Side-chain changes in a nanobody against a Xanthomonas Arm domain

The target was an Arm DNA-binding domain-containing protein from Xanthomonas cassavae, possibly just one domain of it: MGLITDAKARSLSPGGQAVPHGVITGLTLHPSPSQKGQGKWVLRYVSPATGKRRNAGLGAYPEVGIALAGKLAREMREQIAGGQDPLEVKAADHAKPKTPTFQEAAELLHAELRKL

The binder was a nanobody (VHH) of 123 residues, which started as: QVQLQESGGGLVQAGGSLRLSCTASGRTSSILEMGWFRQAPGKEREFVATVMMSADTTDYADSVKGRFTISRDNAKNTVYLQMNSLKPEDTAVYYCAAELSYDFTDDDEFRYWGQGTQVTVSS

The two are predicted to dock like this:
């Protein structure tokens, strides 16, 4: 089964059958319960720390598009392969000082360049 | 918001069968996964079986594999637990549980629970 297309994703019935991303094992798009053409990306995996099956949400389609969902899931699969549970890593990141957004980082860079 | 109502519990002799039902109401189309848990007196609640509502993926506790079967009927917003070859150690209150696709943040936790239905297996 190949990579899901935007045409396919937008055609899913509200509350209907989830469909695989097509490239990343365990990654599926679950249709919105009420709004056609919208859904939520879910990665189902087995935690390497506990052996327990878990579901990780990767954001909403279409805000998180097909390519971005695949990239995020691949990063989580790499964590799993390295023995880390992606949801434990995500929880630890919420305990750290907030990393600036791309726009915040760009503004800091612009301020530094003005000093030169 | 999802409400869950179990039915089908009762008293049965060892070796017998029961079929539990759990009907969901409210925002049922947003349910990701439903399942059954059980709790015997003085013991911790334990996982029995789950099914994903938009896929055919199921999972079972080792203690019930081959004896219990979970199934779903999405048109009726209902999941079933067929319990065969029942043993006295299956005696417990059986709880239906659900996790929604848009509500989970710790996605190994079921957030909605029914009131429970008693299953008693006599020797």
């Amino acid at each position: 089964m190949g990579l899901i297309t935007d045409a396919k994703a937008r055609s899913l019935s509200p509350g209907g059958q989830a469909v695989p991303h097509g490239v990343i094992t365990g990654l599926t798009l679950h249709p919105s319960p009420s709004q056609k053409g919208q859904g939520k990306w879910v990665l189902r995996y087995v935690s390497p720390a506990t052996g327990k099956r878990r579901n990780a949400g990767l954001g909403a389609y279409p805000e998180v598009g097909i390519a971005l969902a695949g990239k995020l899931a691949r990063e989580m699969r790499e964590q799993i392969a390295g023995g880390q549970d992606p949801l434990e890593v995500k929880a630890a990141d919420h305990a750290k000082p907030k990393t600036p957004t791309f726009q915040e980082a760009a503004e800091l860079l612009h301020a530094e360049l003005r000093k030169l | 918001q999802v409400q869950l109502q179990e039915s089908g519990g009762g008293l049965v002799q060892a070796g017998g069968s029961l079929r539990l039902s759990c009907t969901a109401s409210g925002r049922t189309s947003s349910i990701l996964e439903m399942g059954w848990f059980r709790q015997a007196p003085g013991k911790e609640r334990e996982f029995v079986a789950t099914v994903m509502m938009s896929a055919d993926t199921t999972d079972y506790a080792d203690s019930v594999k081959g004896r219990f079967t979970i199934s779903r009927d999405n048109a009726k917003n209902t999941v079933y637990l067929q319990m065969n070859s029942l043993k006295p150690e299956d005696t417990a209150v059986y709880y239906c549980a659900a996790e929604l696709s848009y509500d989970f943040t710790d996605d190994d936790e079921f957030r909605y629970w029914g009131q429970g239905t008693q299953v008693t297996v006599s020797s």

The site centred on the target's strands, which supplied H30, K40, V42, R44 and the stretch R53, R54, N55, A56 and G57. Loop residues G16, Q17, A18 and P33 and helix residues L87, E88 and A91 completed it. Numbering runs sequentially along each chain and does not follow an antibody scheme. The structures and the effect of every change were computed predictions, and none was measured.

In the starting model, the binder's CDR1 laid L32 against target H30 and N55, while its E33 formed a salt bridge with R44 and a hydrogen bond with N55. In CDR2, M52 rested on target R44, S54 met Q17, A18 and H30, and D59 paired with R53. In CDR3, S101 and Y102 met target K40, F104 lay across K40, V42 and N55 to G57, and D107 and D108 formed salt bridges with R54. Each design was made from the running best and compared with it.

The first design made two changes in the binder's CDR3, D106→S and E109→Q, and was predicted to boost binding. Neither acidic residue had held a steady contact. Now S106 lay against target E88, and Q109 rested on target R54 and hydrogen-bonded to the backbone of R53. Binder T105 also gained a backbone hydrogen bond to R54. Removing a negative charge near E88 may have eased repulsion, and glutamine can donate a hydrogen bond where glutamate cannot, but the benefit could not be divided between them. Both changes were carried forward.

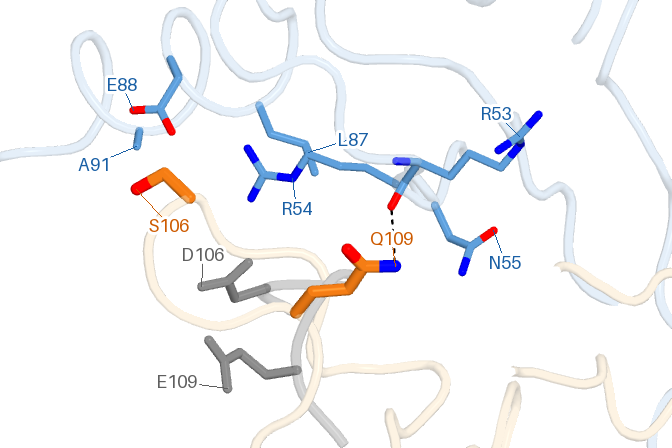
D106→S and E109→Q near target R53, R54 and E88, with old side chains in gray, new ones in orange and target residues in blue. Only one of the repeated predictions is pictured each time, with dashes for its possible hydrogen bonds; a bond that most other predictions lack is treated as absent in the text.

For S29→L in CDR1, the predicted effect was negative. Leucine sat against target P33, as serine had, and a nonpolar side chain would ordinarily suit a proline ring. However, the pose shifted, and CDR3 lost both the T105 hydrogen bond and the Q109 packing at target R54. The cost may therefore have arisen away from the changed residue. The running best stayed as it was.

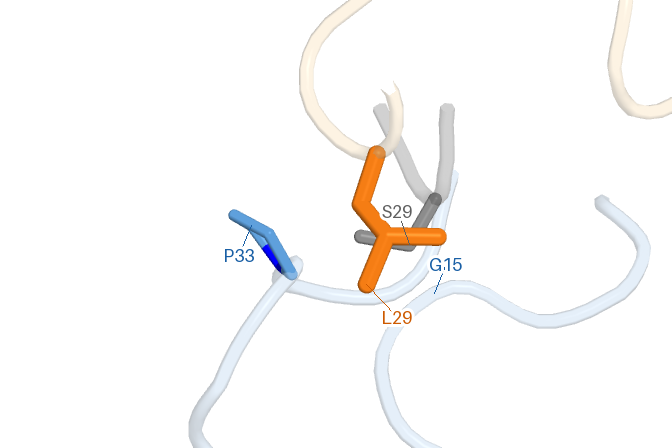
S29→L with target G15 and P33.

Pairing M52→Q in CDR2 with S101→T in CDR3 was predicted to diminish binding sharply. In the running best, M52 had lightly brushed target H30, R44 and N55, and S101 had made a backbone hydrogen bond to K40. The variant could not be placed reliably on the target, so its contacts were unknown. A polar amide replacing methionine, or a branched side chain crowding CDR3, could have been responsible. Neither was kept.

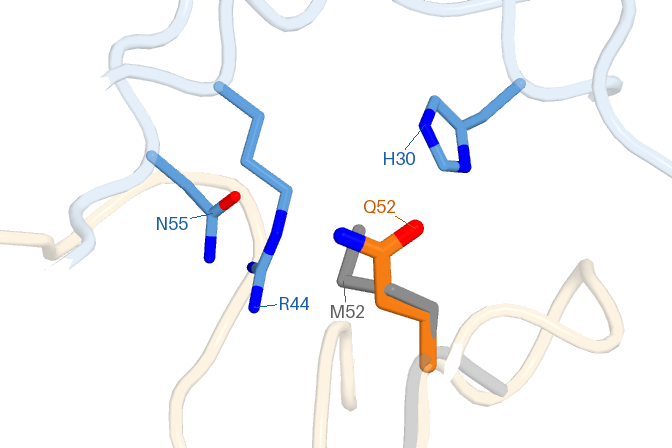
M52→Q laid onto the earlier design's pose, with target H30, R44 and N55.

The CDR1 change S30→D had a positive predicted effect. Neither serine nor aspartate touched the target steadily, and binder D59 even lost its packing against target R53, so the contacts did not explain the gain. Added negative charge might have suited this basic surface in a general way. The design became the running best.

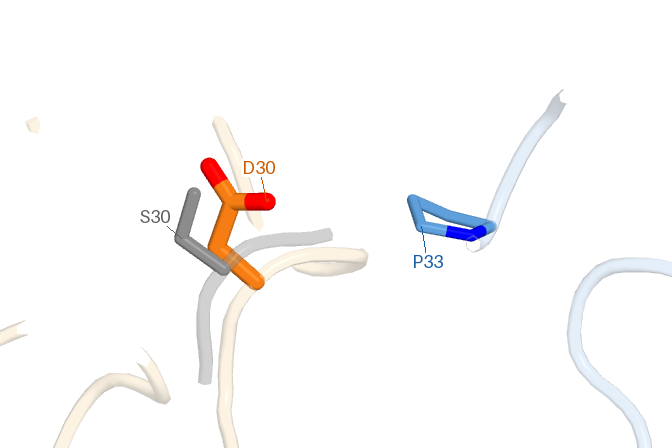
S30→D with target P33.

Three CDR2 changes came together next, T50→D, M52→R and D59→Y, and the predicted effect was strongly negative. Before them, T50 had grazed target R44, M52 had rested on it, and D59 had formed a salt bridge with R53. No trustworthy binding pose emerged. Placing an arginine near R44 while removing the acidic partner of R53 plausibly worked against the target's positive charge, although no single change could be blamed. All three were dropped.

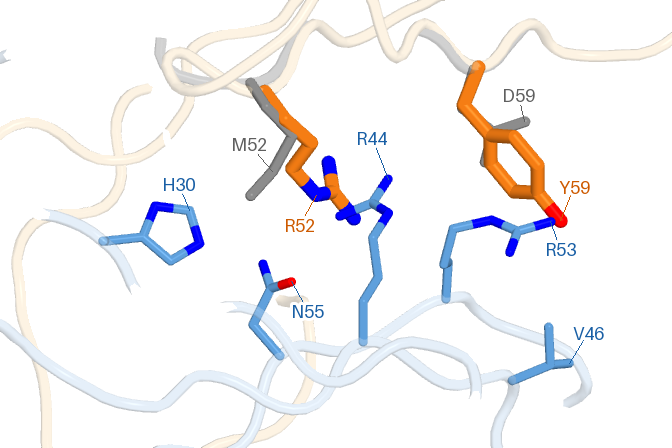
M52→R and D59→Y laid onto the earlier design's pose, with target R44, R53 and their neighbours.

On its own, T57→Q in CDR2 was predicted to diminish binding. Threonine had sat against target R44, whereas glutamine only skimmed it. The compact threonine probably fitted beside the arginine better than a longer, more flexible side chain could, and it stayed in the running best.

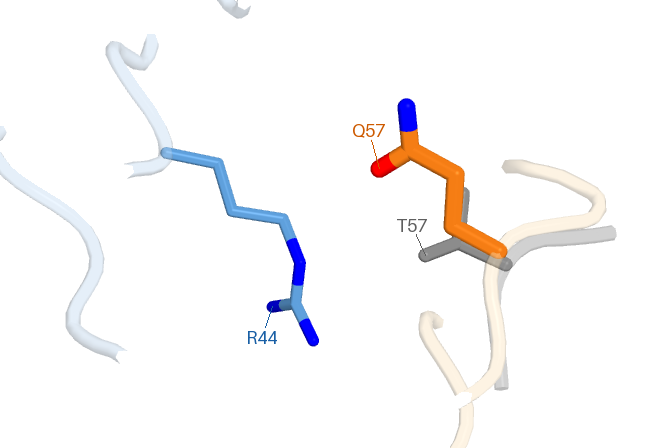
T57→Q with target R44.

A design carrying S54→A in CDR2 and D103→Y in CDR3 was predicted to diminish binding greatly. Binder S54 had made a backbone-to-backbone hydrogen bond with target A18 and another hydrogen bond with H30, while D103 had no steady contact. The variant's position on the target was uncertain. Alanine removed a hydroxyl, and tyrosine replaced a charge with a bulky ring, but this pair alone could not show which mattered. It was set aside.

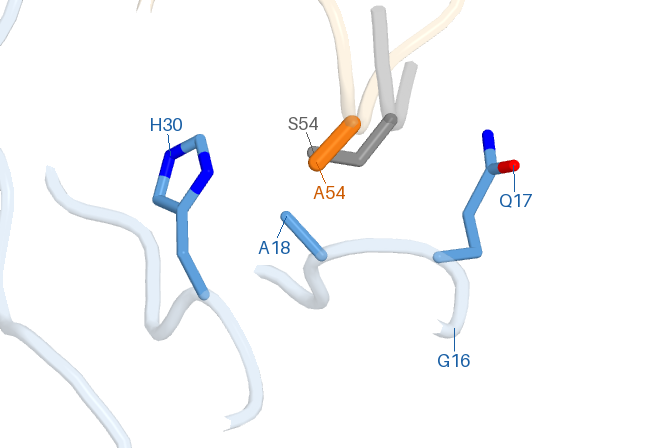
S54→A with target G16, Q17, A18 and H30.

The predicted effect of S29→R in CDR1, with F104→L and T105→V in CDR3, was also strongly negative. Arginine kept the contact with target P33. Binder F104 had covered target N55, A56 and G57, but leucine reached only N55 and A56. The backbone hydrogen bond from T105 to target R54 disappeared, and valine made just glancing contact with L87 and A91. Glycine leaves the strand's backbone exposed, which may suit a broad, flat ring better than leucine. That remained an inference from a triple change, which was not kept.

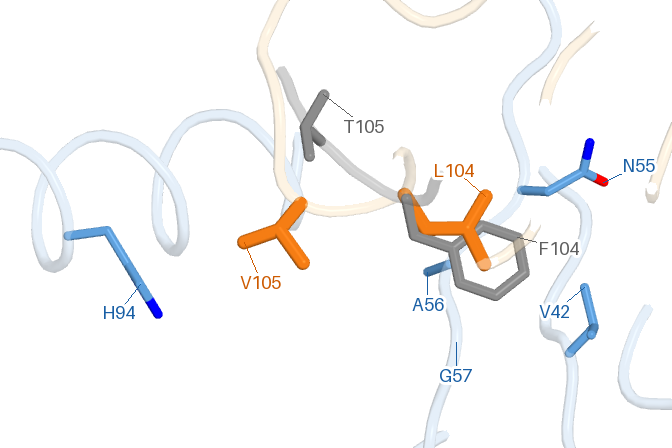
F104→L and T105→V with target V42, N55, A56, G57 and H94.

Combining L32→M, T57→S and S101→D, one change in each CDR, was predicted to diminish binding severely. Binder L32 had nestled against target H30, V42 and N55, T57 had rested on R44, and S101 had only just reached K40. With no dependable pose, there was no evidence that the new aspartate paired with the lysine. Altering two packing residues at once may have loosened the fit. The running best was unchanged.

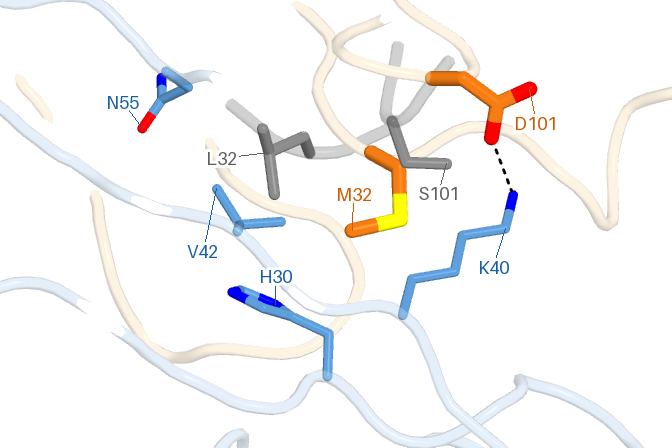
L32→M and S101→D with target H30, K40, V42 and N55.

Glutamine went into three positions with M52→Q, D59→Q and Y102→Q, for a large negative predicted effect. The original residues had supplied, respectively, packing against target R44, the salt bridge to R53 and a faint contact with K40. Again the binder could not be positioned with confidence. Glutamine offered neither methionine's nonpolar character nor aspartate's charge, and either loss might have mattered. These changes were discarded.

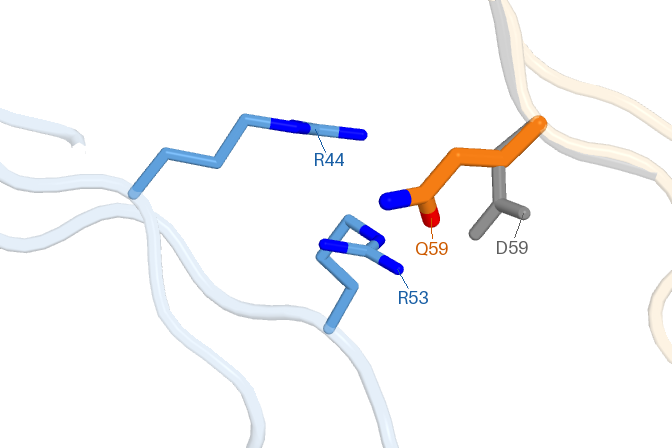
D59→Q laid onto the earlier design's pose, with target R44 and R53.

With M52→D in CDR2 and T105→W in CDR3, the predicted effect was heavily negative. Methionine's packing on target R44 and the T105 backbone bond to R54 were the contacts at stake, and the variant had no reliable pose. An acid near an arginine might look attractive, but aspartate is short and cannot lie along the arginine as methionine can. The large tryptophan may equally have disturbed CDR3. Neither was carried forward.

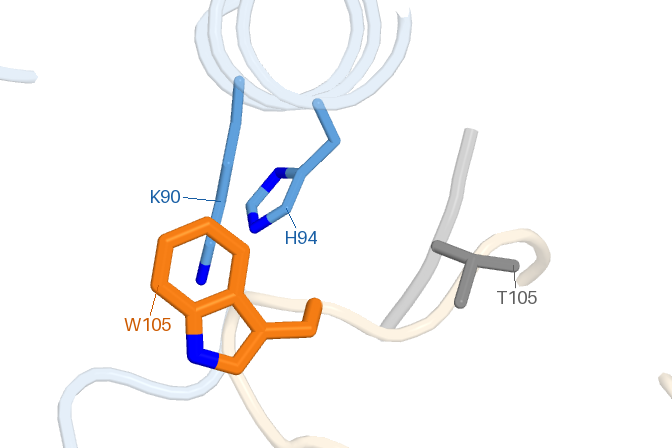
T105→W laid onto the earlier design's pose, with target K90 and H94.

A55→G in CDR2, together with F104→L in CDR3, was predicted to diminish binding markedly. Binder A55 had only brushed target Q17, whereas F104 had spanned target N55 to G57. No convincing pose was found. This second poor result with leucine at 104 was consistent with a need for the ring, although glycine could also have made CDR2 too flexible. The design was not retained.

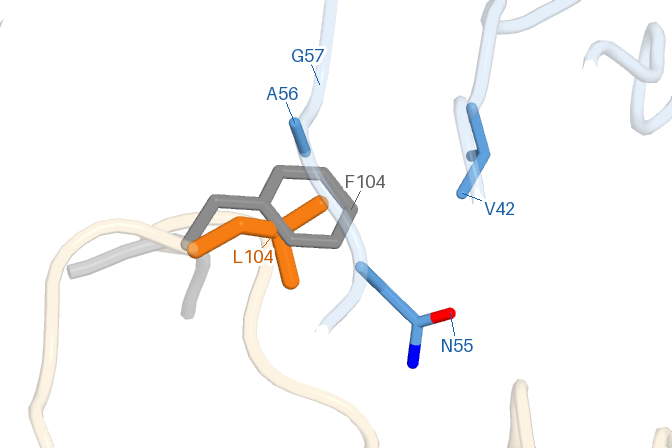
F104→L with target V42, N55, A56 and G57.

The next design joined S29→L in CDR1, S54→A in CDR2 and E99→Q in CDR3, and was predicted to boost binding greatly. L29 still lay against target P33. A54 gave up the hydrogen bond to target H30 but kept the backbone bond to A18, and Q99 hydrogen-bonded to target N55 as glutamate had. Elsewhere, binder D59 regained its packing on R53, S101 made a backbone bond to K40, and S106 took over from T105 in making a backbone bond to R54. All three changes entered the running best.

The gain may have come from a better seating of the whole binder, and no one change could claim it. S29→L had been unfavorable alone, before D30 was present, so its effect may have depended on its companions. The result also showed that the hydroxyl at 54 was dispensable here, which cast suspicion on D103→Y in the earlier pair.

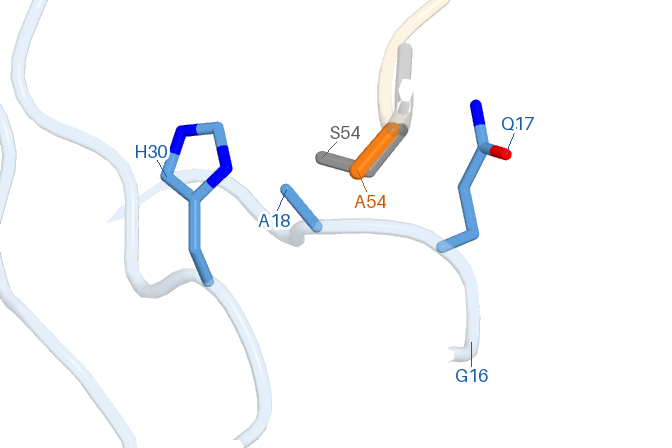
S54→A with target G16, Q17, A18 and H30.

Trimming the same CDR2 position further, with A54→G, had a negative predicted effect. The backbone bond to target A18 survived, and binder T105 recovered its bond to R54, so the contacts offered no clear cause. Glycine may have left the loop more mobile or removed a little useful bulk. Alanine was kept.

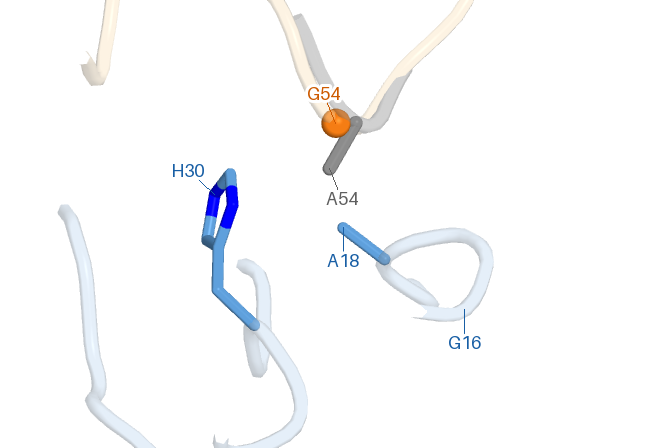
A54→G with target G16, A18 and H30.

The single CDR2 change D59→N was predicted to diminish binding steeply. Aspartate had both rested against target R53 and formed a salt bridge with it, and with asparagine the pose became uncertain. Because the two side chains are nearly the same size, this pointed to the negative charge as the important feature. It also fitted the poor predictions for the designs with tyrosine or glutamine here. Aspartate remained.

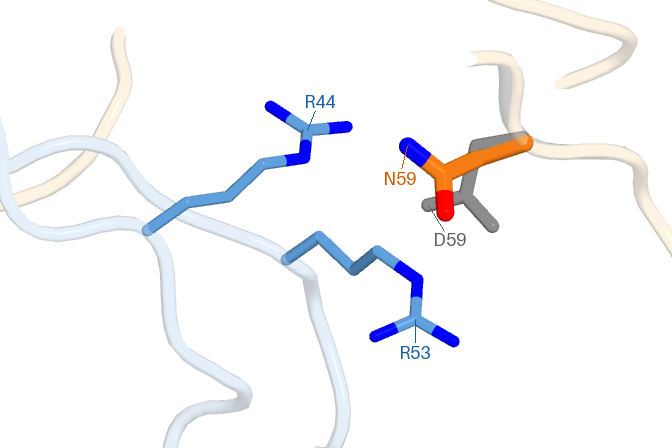
D59→N laid onto the earlier design's pose, with target R44 and R53.

For L32→V in CDR1, the predicted effect was strongly negative. Leucine had fitted against target H30, V42 and N55, but the shorter valine merely grazed N55. The pose shifted, and binder S101 lost its backbone bond to target K40. Nonpolar character alone was apparently not enough, and leucine's reach and shape seemed to matter, as the earlier design containing methionine also allowed. This change was not kept.

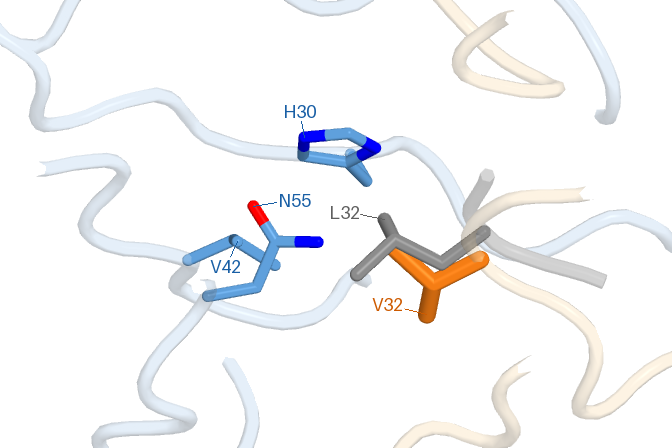
L32→V with target H30, V42 and N55.

The best design overall carried S29→L, S30→D, S54→A, E99→Q, D106→S and E109→Q. It had a confidently modelled interface and was predicted to bind far better than the start. Its sequence was: QVQLQESGGGLVQAGGSLRLSCTASGRTLDILEMGWFRQAPGKEREFVATVMMAADTTDYADSVKGRFTISRDNAKNTVYLQMNSLKPEDTAVYYCAAQLSYDFTSDDQFRYWGQGTQVTVSS

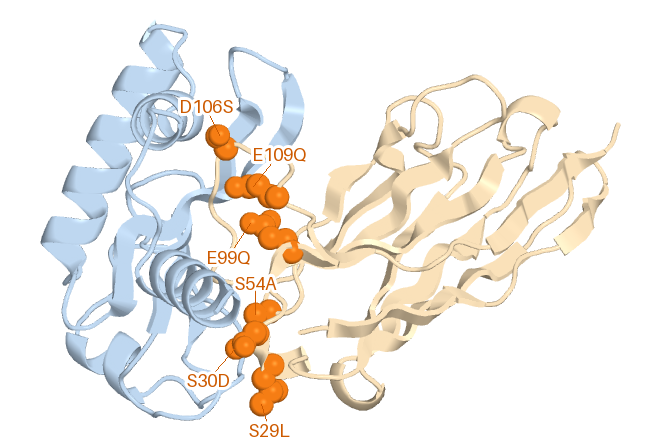
The whole final complex, with the target in pale blue, the binder in pale orange and the side chains that differ from the start as orange spheres.

The predictions favored a binder that combined well-placed acids with close packing on the target's strands. Single changes gave the clearest support to an aspartate at binder 59 facing target R53, a leucine at 32 against H30, V42 and N55, and a compact threonine at 57 beside R44. Binder E33 paired with R44 throughout the starting and final models but was never varied. Methionine at 52 on R44 and phenylalanine at 104 across V42 and N55 to G57 also looked worth keeping, although they were only ever replaced alongside other residues.

Around this core, the predictions favored alanine over glycine at binder 54, whose backbone bonded to target A18. They also favored the neutral pair of S106, against target L87 and E88, and Q109, against R54. Backbone bonds from binder S101 to K40 and from S106 and D107 to R54 helped anchor CDR3 in the final model, with Q99 bonding to N55. The changes to avoid were neutralizing D59, shortening L32, lengthening T57 to glutamine and, less certainly, putting polar or charged residues at 52 or removing the ring at 104.